# Mutating a nanobody against an Atopomonas exoribonuclease domain

An exposed strand offers backbone hydrogen bonds, the nonpolar surface beside it needs covering, and nearby acidic side chains need polar partners or water. A nanobody faced this mixed chemistry on the 3'-5' exoribonuclease Rv2179c-like domain-containing protein from Atopomonas. All structures and binding effects here were predicted by a model, so experiments might tell a different story.

Target sequence: MALVFIDTEFTALADDARLISLALVGEGGAPVFYVEVNDHWDETQCSEFVREVVLPQLNMAEDGMGLAEAALALRCFIEALGEHVEIASDAPGWDGAMLEQLFSASGVPWPGRLQRKLRNVGHLRDHLPDSLFPHHALDDAKQLARAWAAL

Starting nanobody: QVQLVESGGGSVQAGGSLRLSCAASGSTFILIAMGWFRQAPGKEREGVAALLPSTGQPYYADSVKGRFTVSLDNAKNTVYLQMNSLKPEDTALYYCAASTSWRPNRLSPSAYDYWGQGTQVTVSA

Predicted complex (target, then binder):
């Protein structure tokens, strides 16, 4: 069983939230998956916080990808790990919803090796400063993986 | 850590061929991507070709499509760049790179964690 850490950024803390970016970081800091979704949301759907904090950190020229292509790439990444995969999240309700949205909205089947239930690791943040989590999916997921390794 | 050692550089006349090799060693992580980059004097380092070891899926810069072929020998843990129909604008220092990360732009230097020292390719008119 491989353990990977997820983080997602999305348009708002709302029922109609749309995925903006997703990262997976393997236990030990590798391997890594990262994508910024460029065809599933628009700025008018974003909260003020997301517009001011999340969006300026994106680099769509380097990391932008359509939702359907991103789902296929993630499926291939999971399958290439060669074993069953468990995802750990500091907010499994939100990250789980965004992961489900990626596969359901794209029509790409959920990977058979990917466990559906996410492990809650929210406790990893209890004693860490907010500055370690800049609201960038890749940086935040990397920091969760680092906190896990320090246990 | 991953160590990358390039070889196969040299000088050829336009229209000639070269084959670059890059041996990878020391990795304790799954390598997600391997690739070739180049840098000419006064220019930015640019992606040439990349390959996903798990699937064999290749990626090429438009300027080299149809002329260059990237391949992998898993038994030797070695990635190759076959360069045919070489042009003077292909003159550059060629770098092997490897990554434990999957990123959308596989020809971006920022997507790669490990770098070789480079091997010079010079193509004369």
């Amino acid at each position: 069983m491989a353990l990977v850490f997820i983080d997602t950024e999305f348009t708002a803390l709302a029922d109609d939230a749309r995925l903006i970016s997703l990262a997976l970081v393997g236990e030990g800091g590798a391997p890594v998956f990262y994508v910024e979704v460029n065809d599933h949301w628009d700025e008018t759907q974003c909260s003020e916080f997301v517009r001011e904090v999340v969006l300026p950190q994106l680099n769509m020229a380097e990391d932008g990808m359509g939702l359907a292509e991103a789902a296929l790439a993630l499926r291939c990444f999971i399958e290439a790990l060669g074993e069953h995969v468990e995802i750990a999240s500091d907010a499994p309700g939100w990250d789980g919803a965004m992961l489900e949205q990626l596969f359901s909205a794209s029509g790409v089947p959920w990977p058979g090796r990917l466990q559906r239930k996410l492990r809650n690791v929210g406790h990893l943040r209890d004693h860490l400063p907010d500055s370690l989590f800049p609201h960038h999916a890749l940086d935040d997921a990397k920091q969760l993986a680092r906190a896990w390794a320090a246990l | 850590q991953v160590q990358l050692v390039e070889s196969g550089g040299g000088s050829v006349q336009a229209g000639g061929s070269l084959r670059l090799s890059c041996a990878a060693s020391g990795s304790t992580f799954i390598l997600i991507a391997m690739g070739w980059f180049r840098q000419a004097p006064g220019k930015e380092r640019e992606g040439v070709a990349a390959l996903l070891p798990s699937t064999g899926q290749p990626y090429y810069a438009d300027s080299v499509k149809g002329r260059f072929t990237v391949s992998l020998d898993n038994a030797k843990n070695t990635v190759y760049l076959q360069m045919n129909s070489l042009k003077p604008e292909d003159t550059a220092l060629y770098y092997c790179a490897a990554s434990t990360s999957w990123r959308p732009n596989r020809l971006s230097p920022s997507a790669y964690d490990y770098w070789g020292q480079g091997t010079q390719v010079t193509v004369s008119a």

Numbering is sequential along each chain, without an antibody scheme, and all mutations are in the binder. Initially, binder T100 and W102 in CDR3 paired with the target strand, making backbone hydrogen bonds at V32 and Y34. Binder P104 lay against target V35, D63 and M65, while binder N105 and S108 hydrogen-bonded to target E62. Each mutant was made from, and compared with, the best design so far, called the working design.

1. F29L and R103Y replaced a ring resting on target A30 and an arginine that touched target Y34 and formed a salt bridge with D63. The mutant ranked lower. Binder L29 had no steady contact, and Y103 kept only target Y34, so either lost interaction could have been responsible.

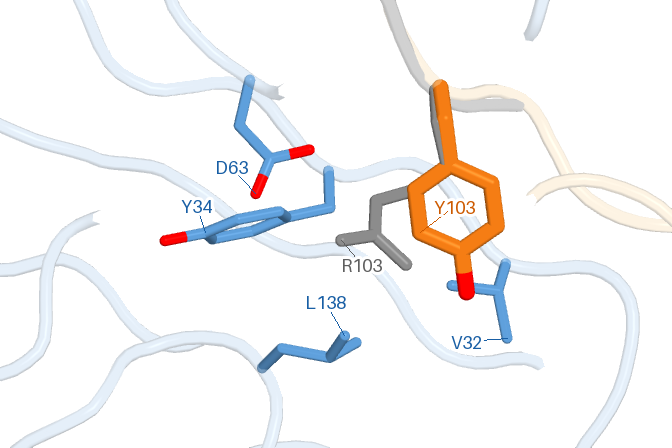
R103Y near target Y34 and D63, with the old side chain gray, the new one orange and target residues blue. Here and below, any dashes link polar atoms that lie close in one sampled model; the discussion ignores those that don't recur across predictions.

2. F29Y changed the same contact with target A30, while W102F replaced an indole lying against target F33, M65, A73 and F77. Predicted affinity was higher, and this became the working design. Binder F102 kept the backbone bonds and exchanged target F77 for V35, while binder Y29 and T100 lost target A30. The smaller ring may have seated better, though neither mutation was tested alone.

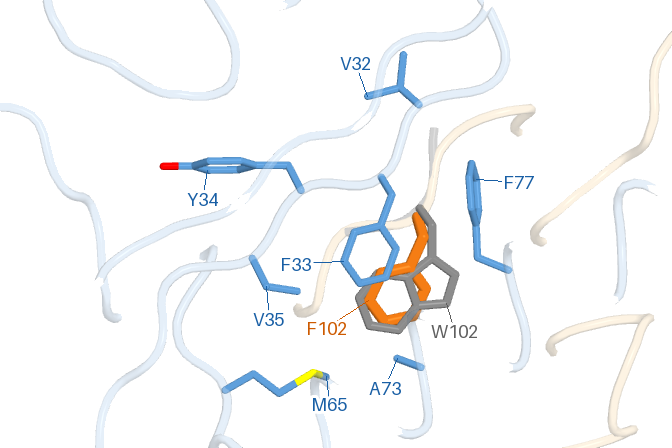
W102F among target F33, V35, M65, A73 and F77.

3. T55N altered a CDR2 contact with target C76, and F102L removed the ring beside target F33 and V35. The predicted loss was large. The binder could not be placed reliably, perhaps because leucine lacked the flat face of a ring.

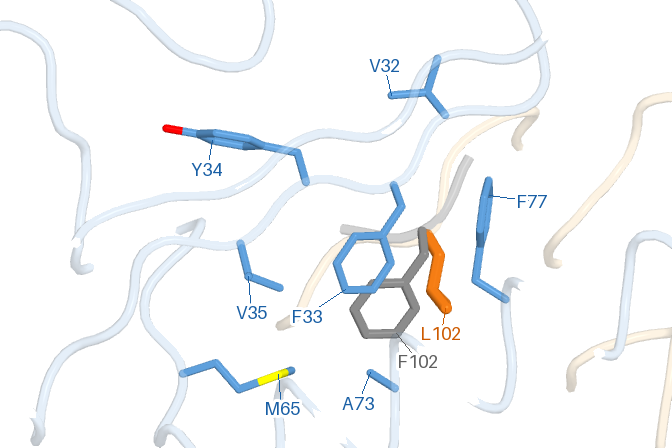
F102L with target F33, V35, M65 and A73.

4. I30L and S101L changed residues touching target L81 and V32, respectively. This mutant ranked far lower, with no dependable binding geometry. Leucine might have crowded the paired strands, but there were no reliable contacts to confirm it.

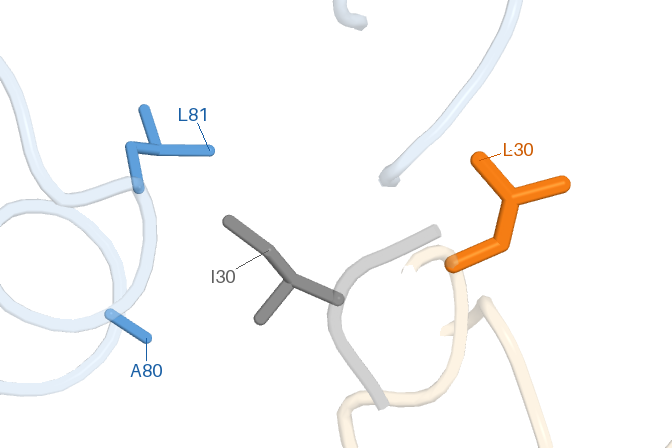
I30L beside target A80 and L81.

5. S101M lengthened the side chain on target V32, and F102I replaced the ring against target F33, V35, M65 and A73. The pair was predicted to be very harmful and left the pose uncertain. Added bulk at one position or lost aromatic packing at the next could explain this.

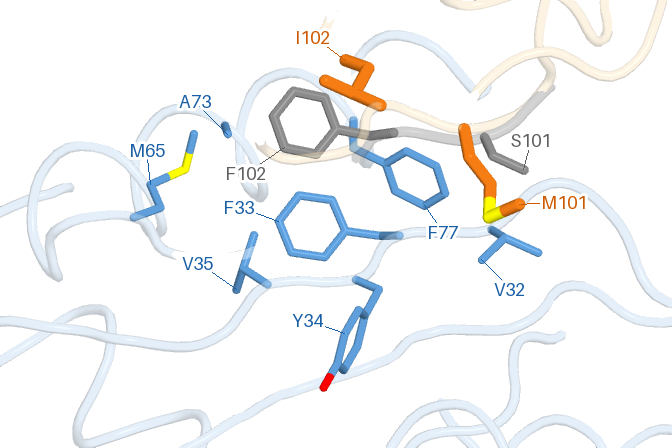
S101M and F102I, overlaid on the earlier pose, near target V32, F33 and M65.

6. F102I and R103F changed that same ring and the arginine paired with target D63. Predicted affinity was much lower, and no convincing complex emerged. Phenylalanine cannot form a salt bridge, and it apparently did not compensate for the ring removed next door.

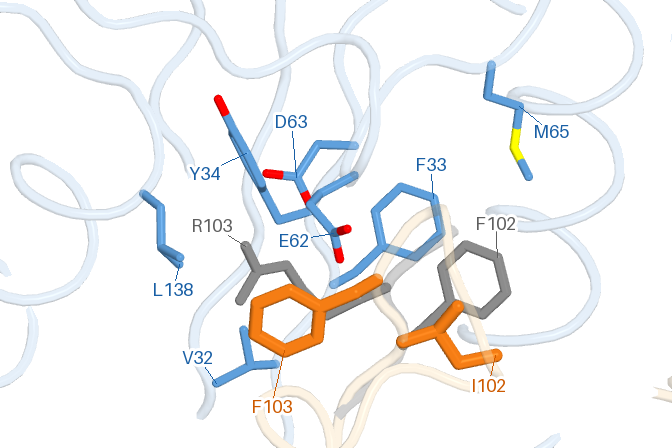
F102I and R103F, overlaid on the earlier pose, near target F33, Y34 and D63.

7. S101A removed a hydroxyl beside target V32, while F102Y added one to the ring on target F33, V35, M65 and A73. The modelled interaction got stronger, and both mutations entered the working design. The contacts were unchanged and did not explain the gain, though alanine may have suited the nonpolar valine better.

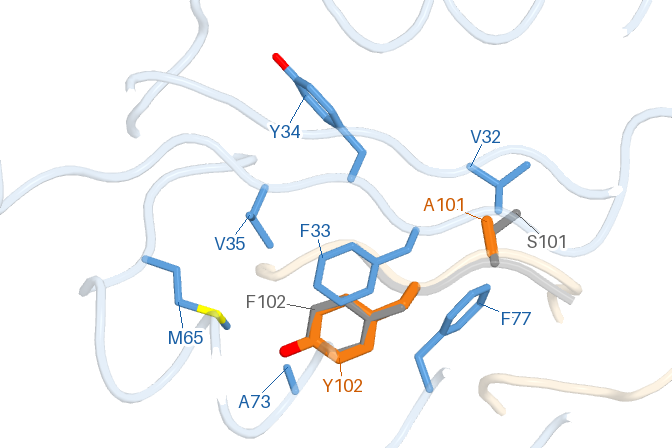
S101A and F102Y with target V32, F33, V35 and M65.

8. P53T replaced a proline with no steady target contact, and Y102F took the hydroxyl off the ring beside target M65. Together they were predicted to be harmless but no better, so the working design stayed. Contacts were preserved, suggesting that the hydroxyl mattered little.

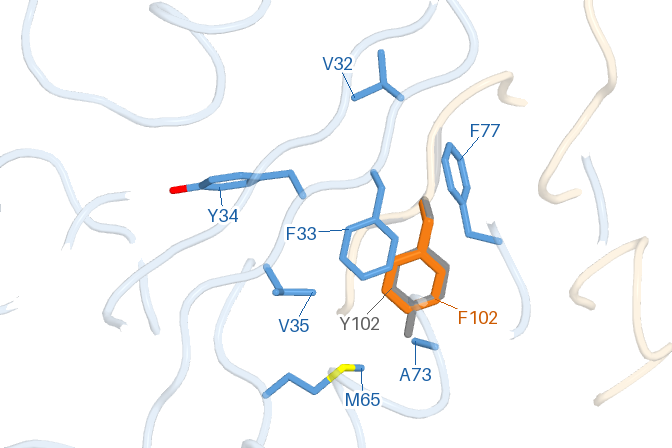
Y102F among target F33, V35, M65 and A73.

9. Y102M and R103Y replaced the ring touching target V35 and M65 and the partner of target D63. A large predicted loss followed. Binder M102 kept the backbone bonds but traded target V35 and M65 for C76 and F77, while binder Y103 touched target V32 and Y34 without a salt bridge. Strand pairing alone seemed insufficient.

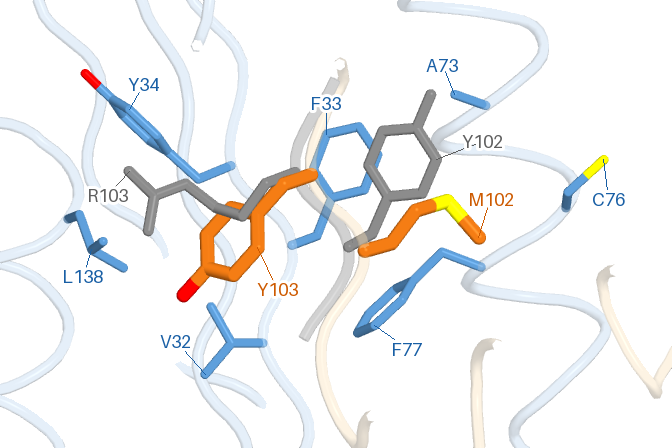
Y102M and R103Y near target F33, Y34, C76 and F77.

10. S54R enlarged a residue that grazed target A80, and Y102A cut the ring on target F33 and M65 back to a methyl group. The mutant ranked far lower and had no trustworthy pose. Alanine probably left the nonpolar patch uncovered, although the arginine may have contributed.

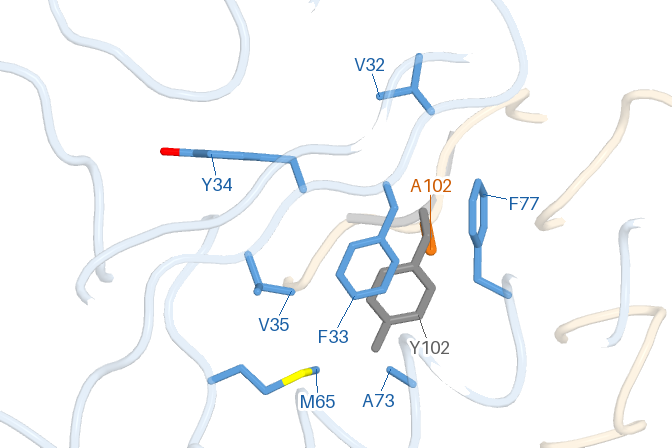
Y102A, overlaid on the earlier pose, with target F33, V35 and M65.

11. P53T and Y102F returned with Y112W; of the old residues, only Y102 steadily touched the target, around F33 and M65. Predicted affinity was lower, although these positions gained and lost no contacts. Comparison with mutant 8 implicated Y112W, possibly through an effect on CDR3 shape.

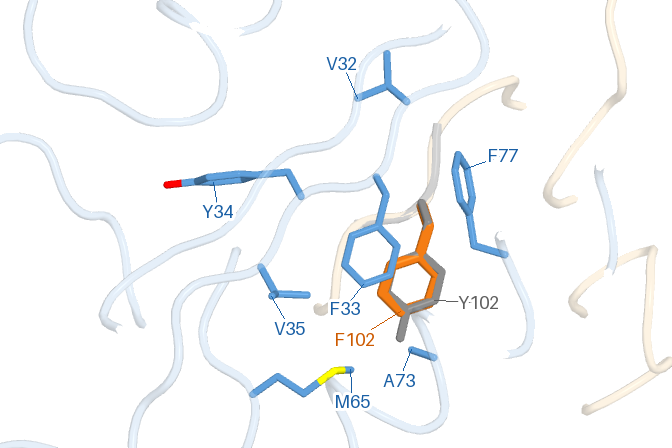
Y102F beside target F33, V35, M65 and A73.

12. T55D and A101D put acids at positions touching target C76 and V32, respectively. The modelled interaction got much weaker. Both contacts persisted, so the likely cost was stripping water from carboxylates next to nonpolar side chains, on an already acidic target.

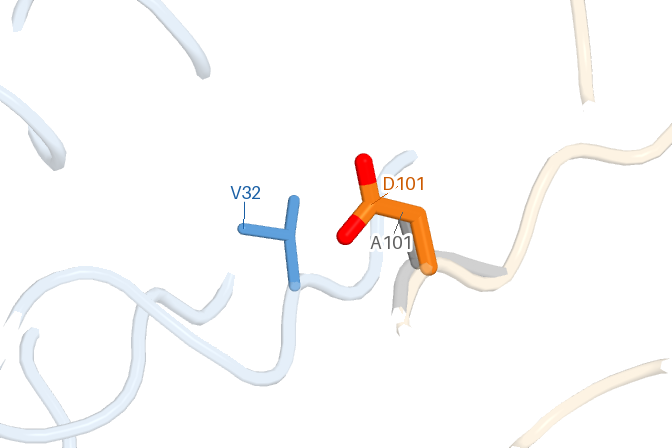
A101D against target V32.

13. I32P replaced a side chain spanning target P31 and F77, and Y102W enlarged the ring on target F33 and M65. This combination was predicted to be very harmful. Binder W102 kept the ring's contacts, and binder Y29 and P104 gained target P31 and G64, respectively, but binder P32 lost target F77. Proline may have cost packing or distorted CDR1, though tryptophan could have shared the blame.

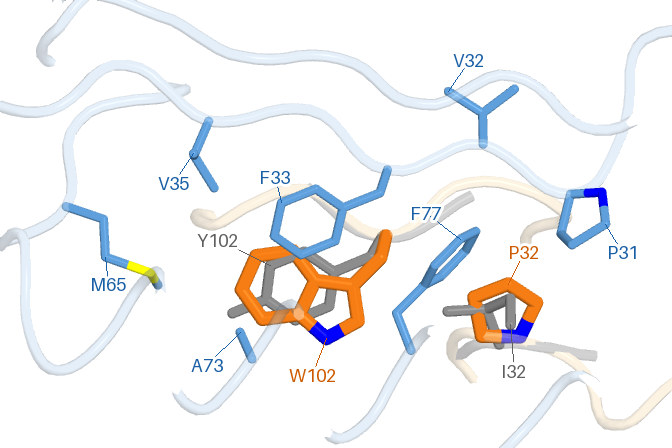
I32P and Y102W near target P31, F33, M65 and F77.

14. T28K changed a residue without steady target contact, Y102F trimmed the ring beside target M65, and S110R replaced a serine just brushing target E62. The result was a predicted gain, and all three joined the working design. Binder R110 now lay against target E62, binder P104 gained target G64, and the ring's contacts held. Since Y102F had looked neutral in mutant 8, added positive charge near an acidic surface was a plausible cause.

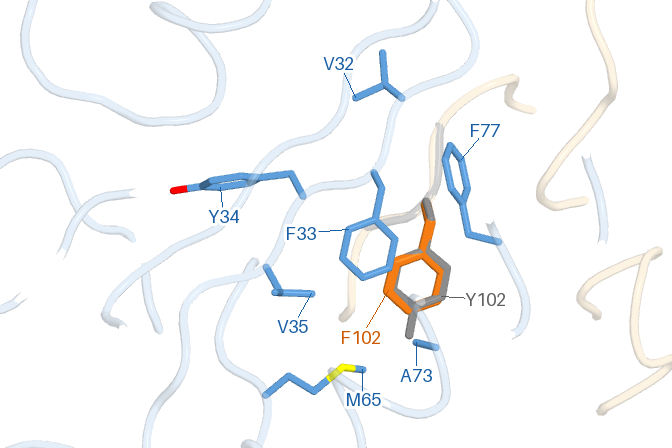
Y102F surrounded by target F33, V35, M65 and A73.

15. T55M, R103N and R110N changed the residues on target C76, on Y34 and D63, and on E62, respectively. Predicted affinity was far lower. Binder N103 made a hydrogen bond in place of the salt bridge, N110 scarcely reached target E62, and binder F102 lost its backbone bond to target Y34. Binder M55 still touched target C76, whose backbone gained a bond from binder S54, but this apparently could not offset losing the arginines.

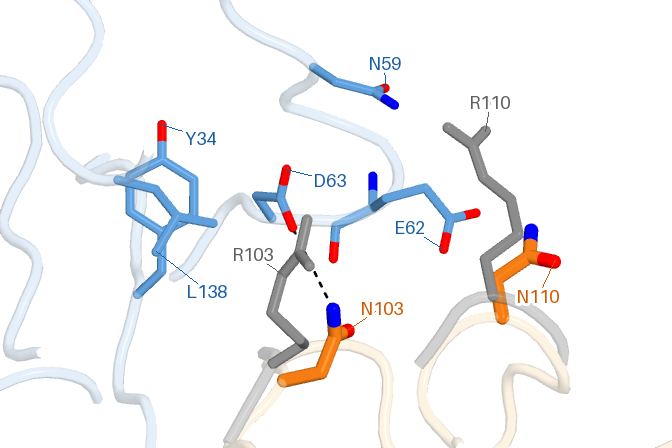
R103N and R110N near target Y34, E62 and D63.

16. Y29S removed a tyrosine that by now rested on target A30 and hydrogen-bonded to the backbone of target G28, while S108T altered a hydrogen-bond partner of target E62. The mutant ranked lower. Binder T108 kept its bond and added packing, whereas binder S29 only skimmed target A30 and P31, making the lost tyrosine the likelier cause.

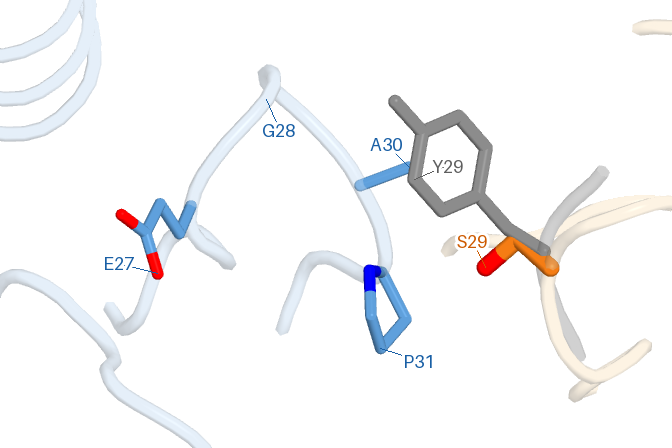
Y29S beside target G28, A30 and P31.

17. F102Y restored the hydroxyl on the ring near target M65, and R103H replaced the arginine on target Y34 and D63. The predicted loss was large, and the binder's placement became uncertain. Tyrosine had been tolerated before, which pointed to histidine, a shorter and mostly uncharged partner for an aspartate.

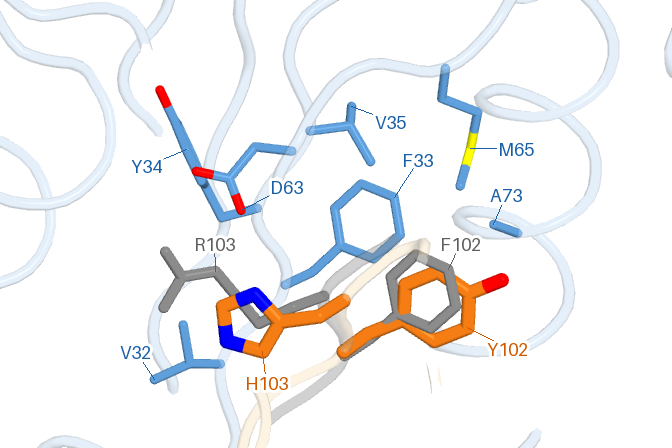
F102Y and R103H with target F33, Y34, D63 and M65.

18. S54D changed the serine at the edge of target A80, and F102L replaced the ring on target F33, V35, M65 and A73. The modelled interaction got far weaker, with no reliable pose. As in mutant 3, leucine seemed a poor substitute for the ring, though the new acid could also have hurt.

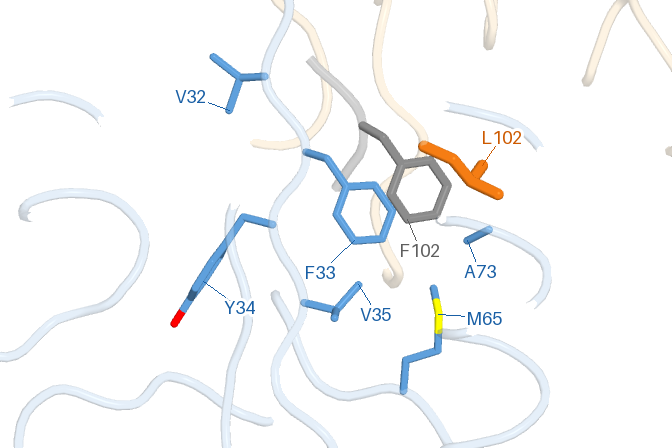
F102L among target F33, V35, M65 and A73.

The best design was mutant 14, which ranked far higher than the start and had a confidently predicted interface. It carried T28K, F29Y, S101A, W102F and S110R.

Final nanobody: QVQLVESGGGSVQAGGSLRLSCAASGSKYILIAMGWFRQAPGKEREGVAALLPSTGQPYYADSVKGRFTVSLDNAKNTVYLQMNSLKPEDTALYYCAASTAFRPNRLSPRAYDYWGQGTQVTVSA

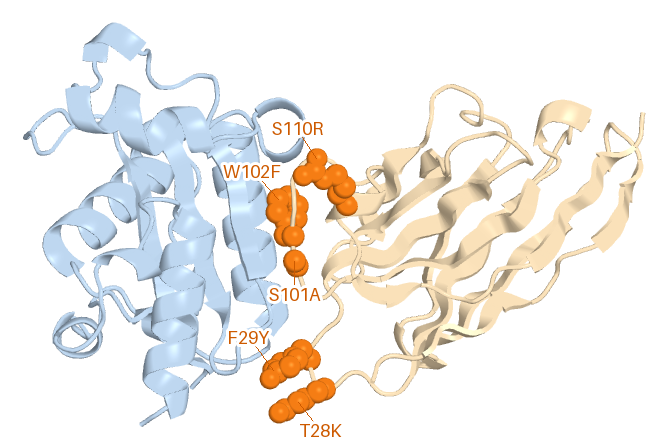
The final complex, with the target pale blue, the binder pale orange and side chains that differ from the start as orange spheres.

The predictions favored a CDR3 that paired its backbone with target V32 and Y34, with a small residue such as alanine at binder position 101 and phenylalanine or tyrosine at 102 to cover target F33, V35, M65 and A73. They also favored binder R103 opposite target D63, with binder P104 packed alongside and N105, S108 and R110 gathered around target E62. Binder Y29, I30, I32 and T55 supplied the surrounding packing.

Mutants ranked lower whenever they put a nonaromatic residue at 102, a bulky or acidic one at 101, proline at 32 or an acid in CDR2, or replaced R103. Because mutations came in groups, the recurring patterns carried the most weight: the predictions favored a small side chain, an aromatic ring and an arginine in succession at binder positions 101 to 103.